User: What is the target, and where does the binder sit on it?

The target sequence is MTEKTEANTNKNETKALMAKLSAVLERAYAKASLAYEKALKTKNLLERVYQLDQAEKGLSQAFLRLAQAASKDLPSQEVEAQFKPKMEQLKETLHHARKIAIKTLDRGPLKTLFETAFEQKEREALEQLCLLFVLNTEVKNDLIKAFDAADESAFQTALERI

The starting binder is DEEEELEEVVEEFLEEFEEFVDNVPFLSEEKKEEMKERMKRLASIVKKASGGGNPEDAWIILRIIKFLLKLKVLEEELEFL

A model of the two together, with the target as the first chain:
């Protein structure tokens, strides 16, 4: 009876861990979504930044719990199969959060960052600014091309499209 | 002095970012150092772009940059899973 009881206990423990992980992910996702919705509605820039930090914190906690579960004694195939739709949902939330964060900066300050990188001849800084703030690959390519050519007019033309 | 405040804002931000990077799972030491160096270059650009201006504006910009970089790290970790 000990082996049957241990086998049932292990099966129940695995099922309980998967249910707990699912509940934790749902709560973390819901918390992140709420903070994200508040960020959309606020006009105060400091409050918006606070809400974006809260949304990121919720998303990071959800990911940490998923990563911990995958590294424990749980089969990684079962974790992946059961939570793949949640992973895709989380990726979509991250993409949307990125768009909100980019829109938090006024266009003037944002353009000034790119112009400063151009003037200082800081190619690596420009590449990072593009990675973070430029969603359109053609615009990114045009900015880098203008930078490499030291062509301020072309750079400004591409900058208007970010 | 607003110039001293700006310097303090940038230094505090860099310390926070380096702590974050040091605690990210899955990153090699080489990649951690690369991220830290790139952030230092970005912070220098932010400081120059904000020079003579309100340190609060630099703080907001740096927080948004940190948020976006954290999201990129999370996206990479999600692909690992």
């Amino acid at each position: 009876m000990t082996e049957k009881t241990e086998a049932n206990t292990n099966k129940n423990e695995t099922k309980a861990l998967m249910a707990k992980l699912s509940a934790v992910l749902e709560r973390a996702y819901a918390k992140a979504s709420l903070a994200y919705e508040k960020a959309l509605k606020t006009k105060n820039l400091l409050e918006r930044v606070y809400q974006l930090d809260q949304a990121e914190k919720g998303l990071s906690q959800a990911f940490l719990r998923l990563a911990q579960a995958a590294s424990k004694d749980l089969p990684s195939q079962e974790v992946e199969a059961q939570f793949k739709p949640k992973m895709e949902q989380l990726k979509e939330t991250l993409h949307h959060a990125r768009k909100i964060a980019i829109k938090t900066l006024d266009r003037g300050p944002l353009k000034t960052l790119f112009e400063t990188a151009f003037e200082q001849k800081e190619r690596e800084a420009l590449e990072q600014l593009c990675l973070l703030f430029v969603l359109n690959t053609e615009v990114k390519n045009d900015l880098i091309k203008a930078f490499d050519a030291a062509d301020e007019s072309a750079f400004q033309t591409a900058l208007e499209r970010i | 002095d607003e110039e001293e405040e700006l310097e303090e804002v940038v230094e505090e931000f860099l310390e926070e970012f380096e702590e974050f990077v040091d605690n990210v799972p899955f990153l090699s030491e080489e990649k951690k150092e690369e991220m830290k160096e790139r952030m230092k270059r970005l912070a220098s650009i932010v400081k120059k772009a904000s020079g003579g201006g309100n340190p609060e504006d630099a703080w907001i910009i740096l927080r948004i940059i940190k948020f976006l970089l954290k999201l990129k790290v999370l996206e990479e970790e999600l692909e690992f899973l």

Reply: The target is a DUF892 family protein from an Acetobacteraceae bacterium, possibly just one domain of it. The site is a mostly helical surface mixing hydrophobic and charged side chains, and the 81-residue minibinder lies against it with its second and third helices. Every structure and outcome here is a computed prediction, with no laboratory measurement behind it.

User: Taking the starting design as the baseline, does R41->K/L42->Y/L81->D make it a weaker binder?

Reply: Yes, it is predicted to be far weaker. K41 keeps the salt bridge to the target's E124, and Y42 adds hydrogen bonds to the target's Q128. However, D81 gives up the leucine's contact with the target's M87, and the binder's K48 loses its hydrogen bond to the target's Q120. These losses may outweigh the gains, but no single mutation can be blamed.

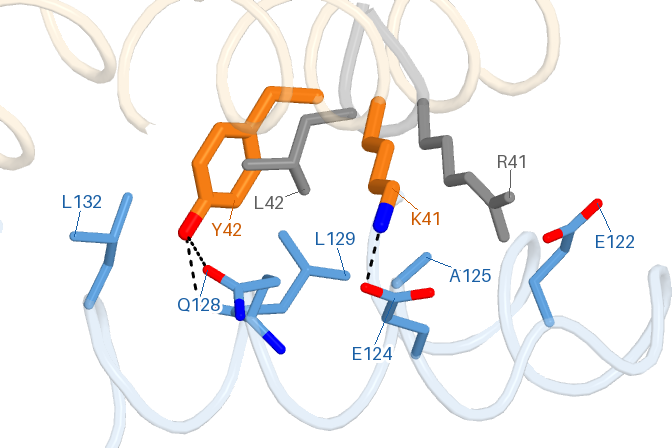
L42->Y and R41->K near the target's E124, Q128 and L129, with old side chains gray, new ones orange and target residues blue. Each close-up shows one of several predicted models, with close polar atoms joined by dashes; some don't hold up in repeat predictions, and the text doesn't count them.

User: Compared with the baseline, does L78->I improve binding?

Reply: Yes, predicted binding improves, and this becomes the baseline. Isoleucine, on the third helix, touches the same target residues as leucine: F63, M87, L90 and K91. Its branching may suit this largely hydrophobic patch better, though the contacts alone don't explain the gain.

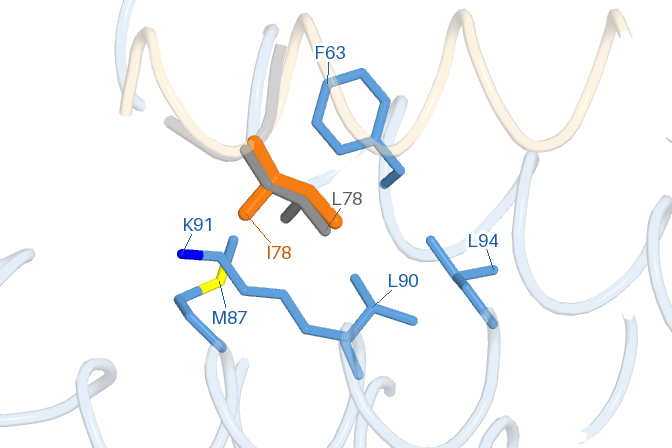
L78->I with the target's F63, M87, L90 and K91.

User: How would S44->E/I60->L/E77->S change the interaction?

Reply: It likely wouldn't change it, by prediction, so the baseline stays. Position 44 has no lasting target contact either way, and S77 still touches the target's F63. Position 60 moves from the target's L46 to L45 and V49, trading one hydrophobic contact for others.

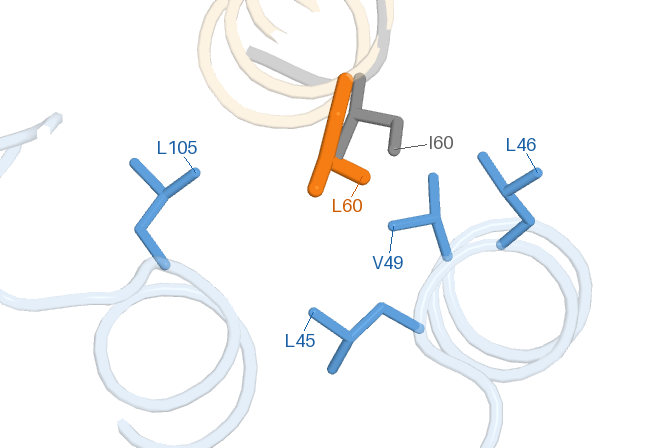
I60->L beside the target's L45, L46 and V49.

User: Is K48->S/I60->M/I64->L a gain, a loss or neutral for binding?

Reply: A predicted loss. S48 still hydrogen-bonds to the target's Q120 but lacks lysine's packing against it. L64 on the third helix lets go of the target's F133, while M60 reaches more target residues than before. The lost packing may matter more than methionine's extra reach.

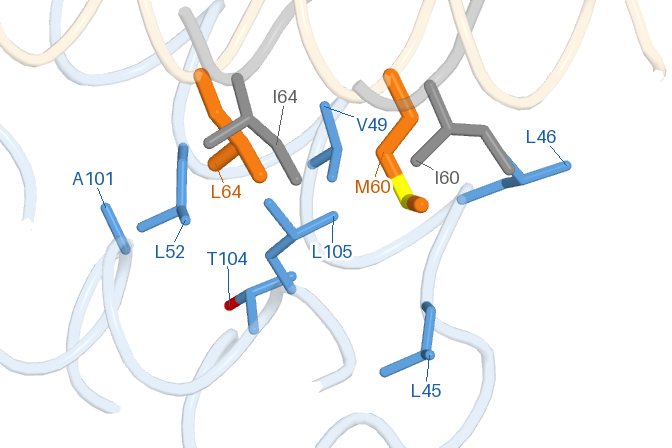
I64->L and I60->M near the target's L45, V49, T104 and L105.

User: Is binding impaired by P25->M/F26->Y/I64->V?

Reply: Not at all; it is predicted to be enhanced, and this variant is the new baseline. The smaller V64 releases the target's V49 and A101 but keeps T104, L105 and F133. In the binder's loop, M25 makes no lasting contact, and position 26 shifts from the target's A67 to its L64. The binder's R38 also gains a hydrogen bond to the target's Q128. The credit belongs to the three mutations together.

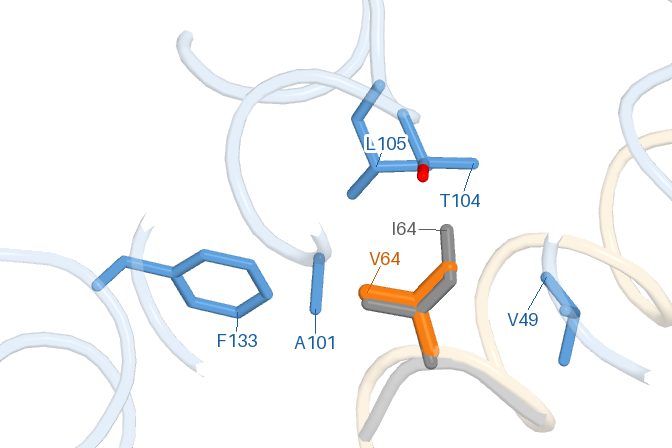
I64->V among the target's V49, A101, T104, L105 and F133.

User: Does A49->G/E56->R/L81->N leave binding unchanged?

Reply: No, predicted binding goes down. The binder's A49 rests against the target's L113 and T116, whereas glycine only grazes T112 and T116 and tends to loosen a helix. N81 abandons the target's F63 and A67. R56 does settle against the target's L46, apparently without making up the difference.

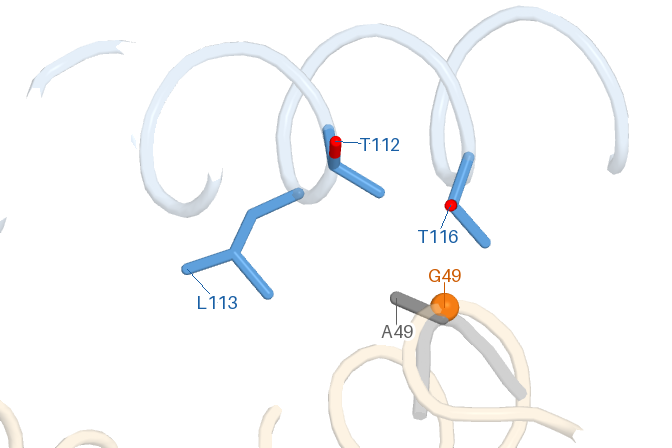
A49->G facing the target's T112, L113 and T116.

User: Does K70->I/L71->W/L81->E weaken the binder?

Reply: Yes, the prediction is weaker binding. The binder's K70 forms salt bridges with the target's D53 and E56, which isoleucine cannot do. W71 exchanges the target's A97 and R98 for L59 and L94, and E81 leaves the target's F63 and A67. Lost charge pairing and altered packing could both contribute.

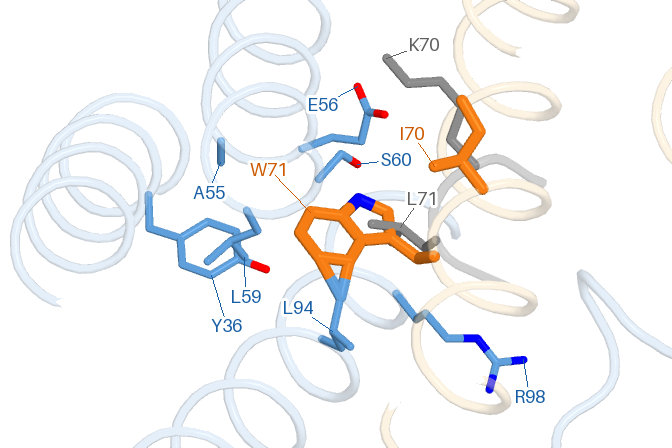
L71->W and K70->I near the target's E56, L59, L94 and R98.

User: Does I45->P/V46->T/L81->R bind better than the baseline?

Reply: No, predicted binding declines sharply, and the variant cannot be placed reliably on the target. In the baseline, the binder's I45 nestles among the target's L113, T116, A117, E122 and A125, while V46 only brushes L113. Proline would plausibly disrupt the second helix there, though the other mutations also remove hydrophobic side chains.

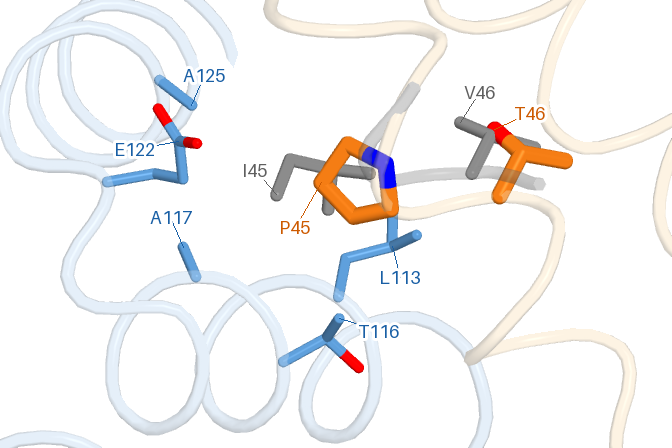
I45->P and V46->T, laid onto the baseline pose, near the target's L113, T116, A117 and A125.

User: What would I60->D/V64->H/K72->V do to the interaction?

Reply: It would weaken it greatly, according to the prediction. D60 puts a charge beside the target's L45 and loses L46. H64 hydrogen-bonds to the backbone of the target's A101 but loses F133. V72 keeps the target's L131 and removes a positive charge near its R98. Any relief seems outweighed by placing polar groups against hydrophobic surface.

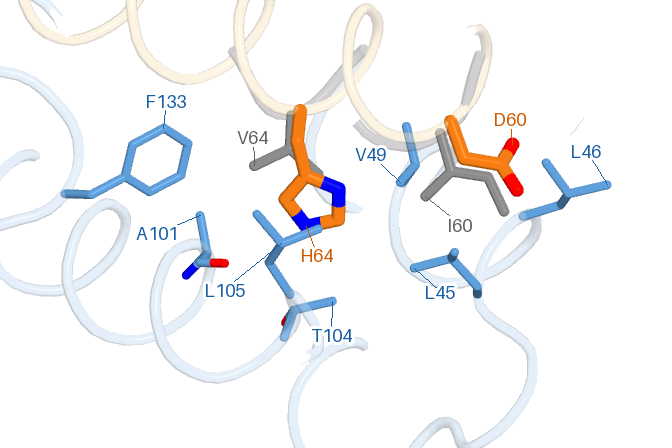
V64->H and I60->D near the target's L45, L46, A101 and F133.

User: How should L81->F be labelled: gain, loss or neutral?

Reply: Neutral in the prediction, so it is not carried forward. At the binder's tip, phenylalanine keeps the target's F63 and A67 and adds L66, A70 and V79. The position seems to tolerate a larger hydrophobic group without benefiting from it.

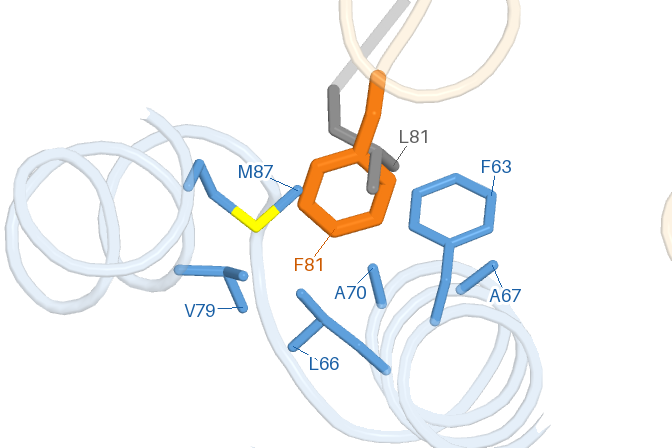
L81->F with the target's F63, L66, A67, A70 and V79.

User: Does L71->M impair binding?

Reply: Yes, it is predicted to. Like tryptophan earlier, methionine keeps the target's E56 but turns from A97 and R98 toward L59 and L94. This mutation comes alone, which suggests that leucine's particular shape matters here, beyond being hydrophobic.

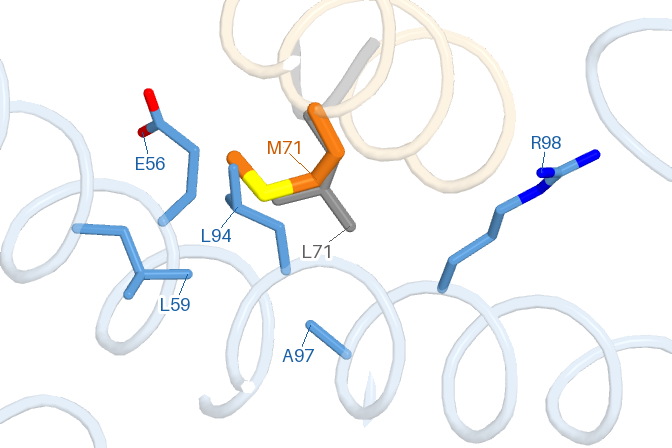
L71->M among the target's E56, L59, L94, A97 and R98.

User: Does binding stay the same with L68->V?

Reply: No, computed binding drops. The binder's L68, midway along the third helix, spans the target's R98, A101, I102, L132 and F133. Valine retains only R98 and L132, so it is probably too short to fill that space.

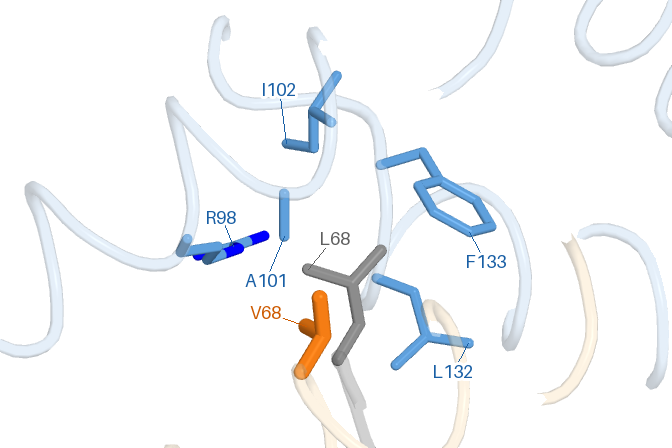
L68->V facing the target's R98, A101, I102, L132 and F133.

User: Does I65->M make for a weaker binder?

Reply: Yes, weaker in the prediction. Methionine keeps isoleucine's contact with the target's F133 and adds L132, while the binder's Y26 loses the target's L64. The contacts offer no clear explanation, although a more flexible side chain may cost more to hold in place.

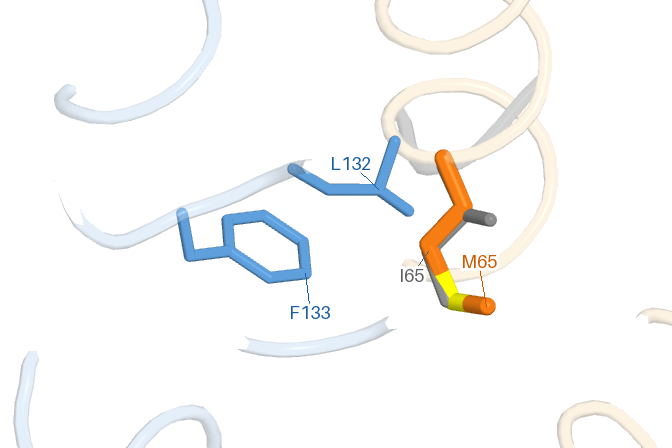
I65->M beside the target's L132 and F133.

User: Against the baseline, does E75->F improve binding?

Reply: No, predicted binding falls steeply. The binder's E75 only skims the target's L94, whereas phenylalanine presses against K91 and L94. Meanwhile the binder's L68 loses the target's I102, and I78 loses the target's L90. The ring may disturb neighbouring packing, and it removes a negative charge from a region with a target lysine.

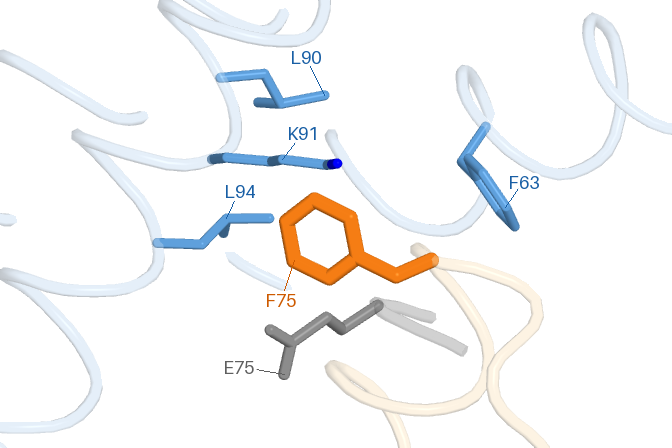
E75->F near the target's F63, L90, K91 and L94.

User: How would V64->A/L71->G/E79->A affect the interaction?

Reply: The prediction is a large weakening. G71 and A79 make no lasting target contact, where leucine was well packed and glutamate just reached the target's K91. A64 leaves the target's T104, L105 and F133 for Y50 and L132. Trimming these side chains probably removes the shape that seats the third helix.

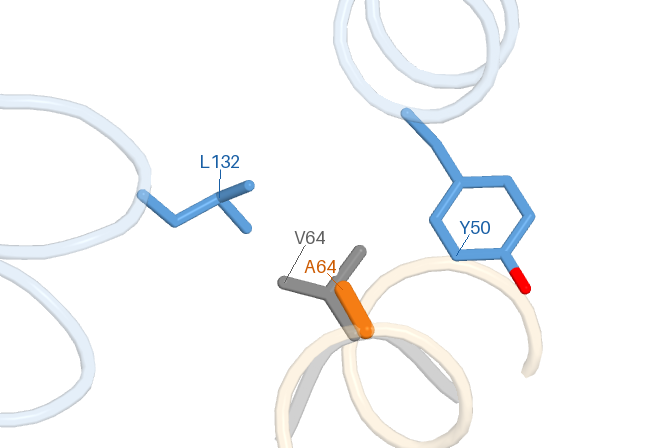
V64->A, with the old binder laid onto the new pose, near the target's Y50 and L132.

User: Gain, loss or neutral for L69->M/E75->L/L81->D?

Reply: A large predicted loss. M69 keeps the target's L132, but D81 loses its F63 and A67. L75 leans on the target's K91 and L94, as phenylalanine did, and the binder's L68 again loses the target's I102. Either position 75 or 81 could be responsible.

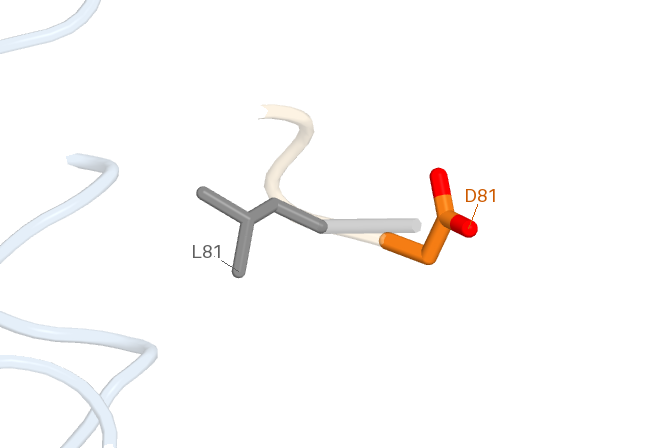
L81->D, with the old binder laid onto the new pose and no target residue close enough to draw.

User: Is binding impaired by M25->L/L42->Y/F67->M?

Reply: Yes, severely in the prediction, with no dependable bound arrangement. In the baseline, the binder's F67 covers the target's L52, D53, E56, A97 and A101, and L42 lies against the target's Q128 and L129. M25 has no lasting contact. Losing the ring at 67 or enlarging 42 are plausible causes, but they cannot be separated.

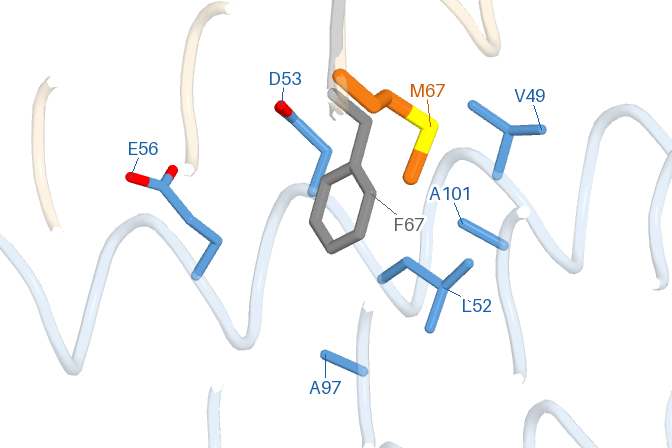
F67->M, laid onto the baseline pose, near the target's L52, D53, E56, A97 and A101.

User: Does L68->E/L69->H/E77->A leave binding as it is?

Reply: No, predicted binding goes down, and the binder shifts on the target. E68 forms a salt bridge with the target's R98 but, like valine, loses A101, I102 and F133. H69 trades packing on the target's L132 for a hydrogen bond to Q128, and A77 loses a faint contact with the target's F63. The new polar bonds appear not to repay the lost hydrophobic packing.

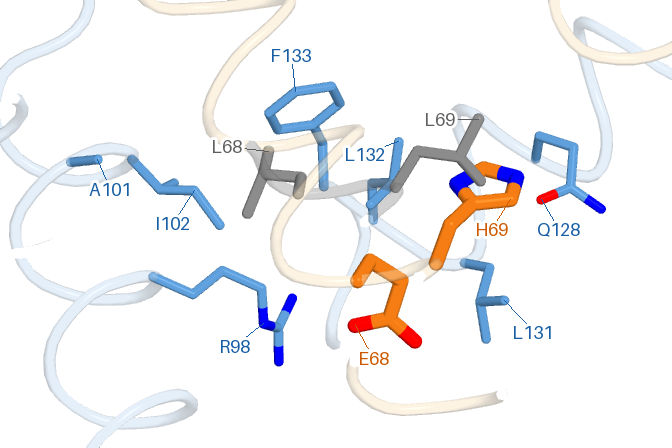
L68->E and L69->H near the target's R98, Q128, L132 and F133.

User: Which design comes out best, and what does this target want from a binder?

Reply: The best design carries P25->M/F26->Y/I64->V/L78->I. It is predicted to bind better than the start, with a confidently modelled interface.

Its sequence is DEEEELEEVVEEFLEEFEEFVDNVMYLSEEKKEEMKERMKRLASIVKKASGGGNPEDAWIILRVIKFLLKLKVLEEEIEFL

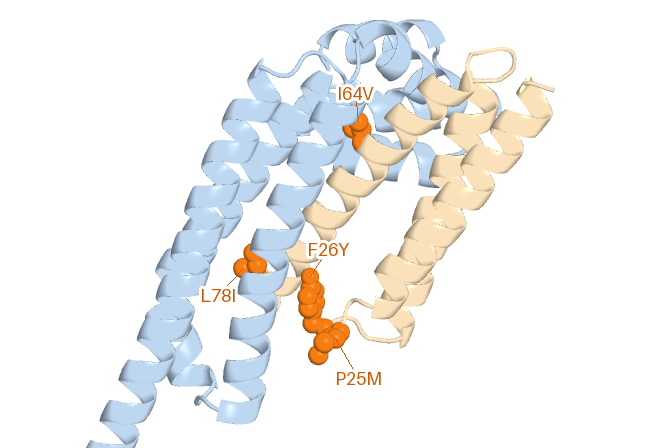
The final complex, with the target pale blue, the binder pale orange and the side chains that differ from the start as orange spheres.

The predictions favor a closely fitted hydrophobic face on the binder's third helix. Single mutations support isoleucine at 65 against the target's F133, leucine at 68 reaching its A101, I102 and F133, leucine at 71 by its A97 and R98, and isoleucine at 78 by its F63 and M87.

Evidence from combined mutations is less direct. It favors V64 together with M25 and Y26, the ring of F67, and hydrophobic residues at 60 and 81. On the second helix, it favors keeping L42, I45 and A49. The best model also has polar links, from the binder's K70 to the target's D53 and E56, and from the binder's R38, R41 and K48 to the target's Q128, E124 and Q120 respectively.

The predictions disfavor large hydrophobic replacements for the binder's E75, shortening L68, and methionine at 65 or 71. Variants with proline or glycine in the contact helices, tyrosine at 42, or polar residues at 60, 64, 68 or 81 also fare worse, though always with other mutations present. Extra contacts alone do not reliably improve predicted binding; the fit of each side chain appears to matter more.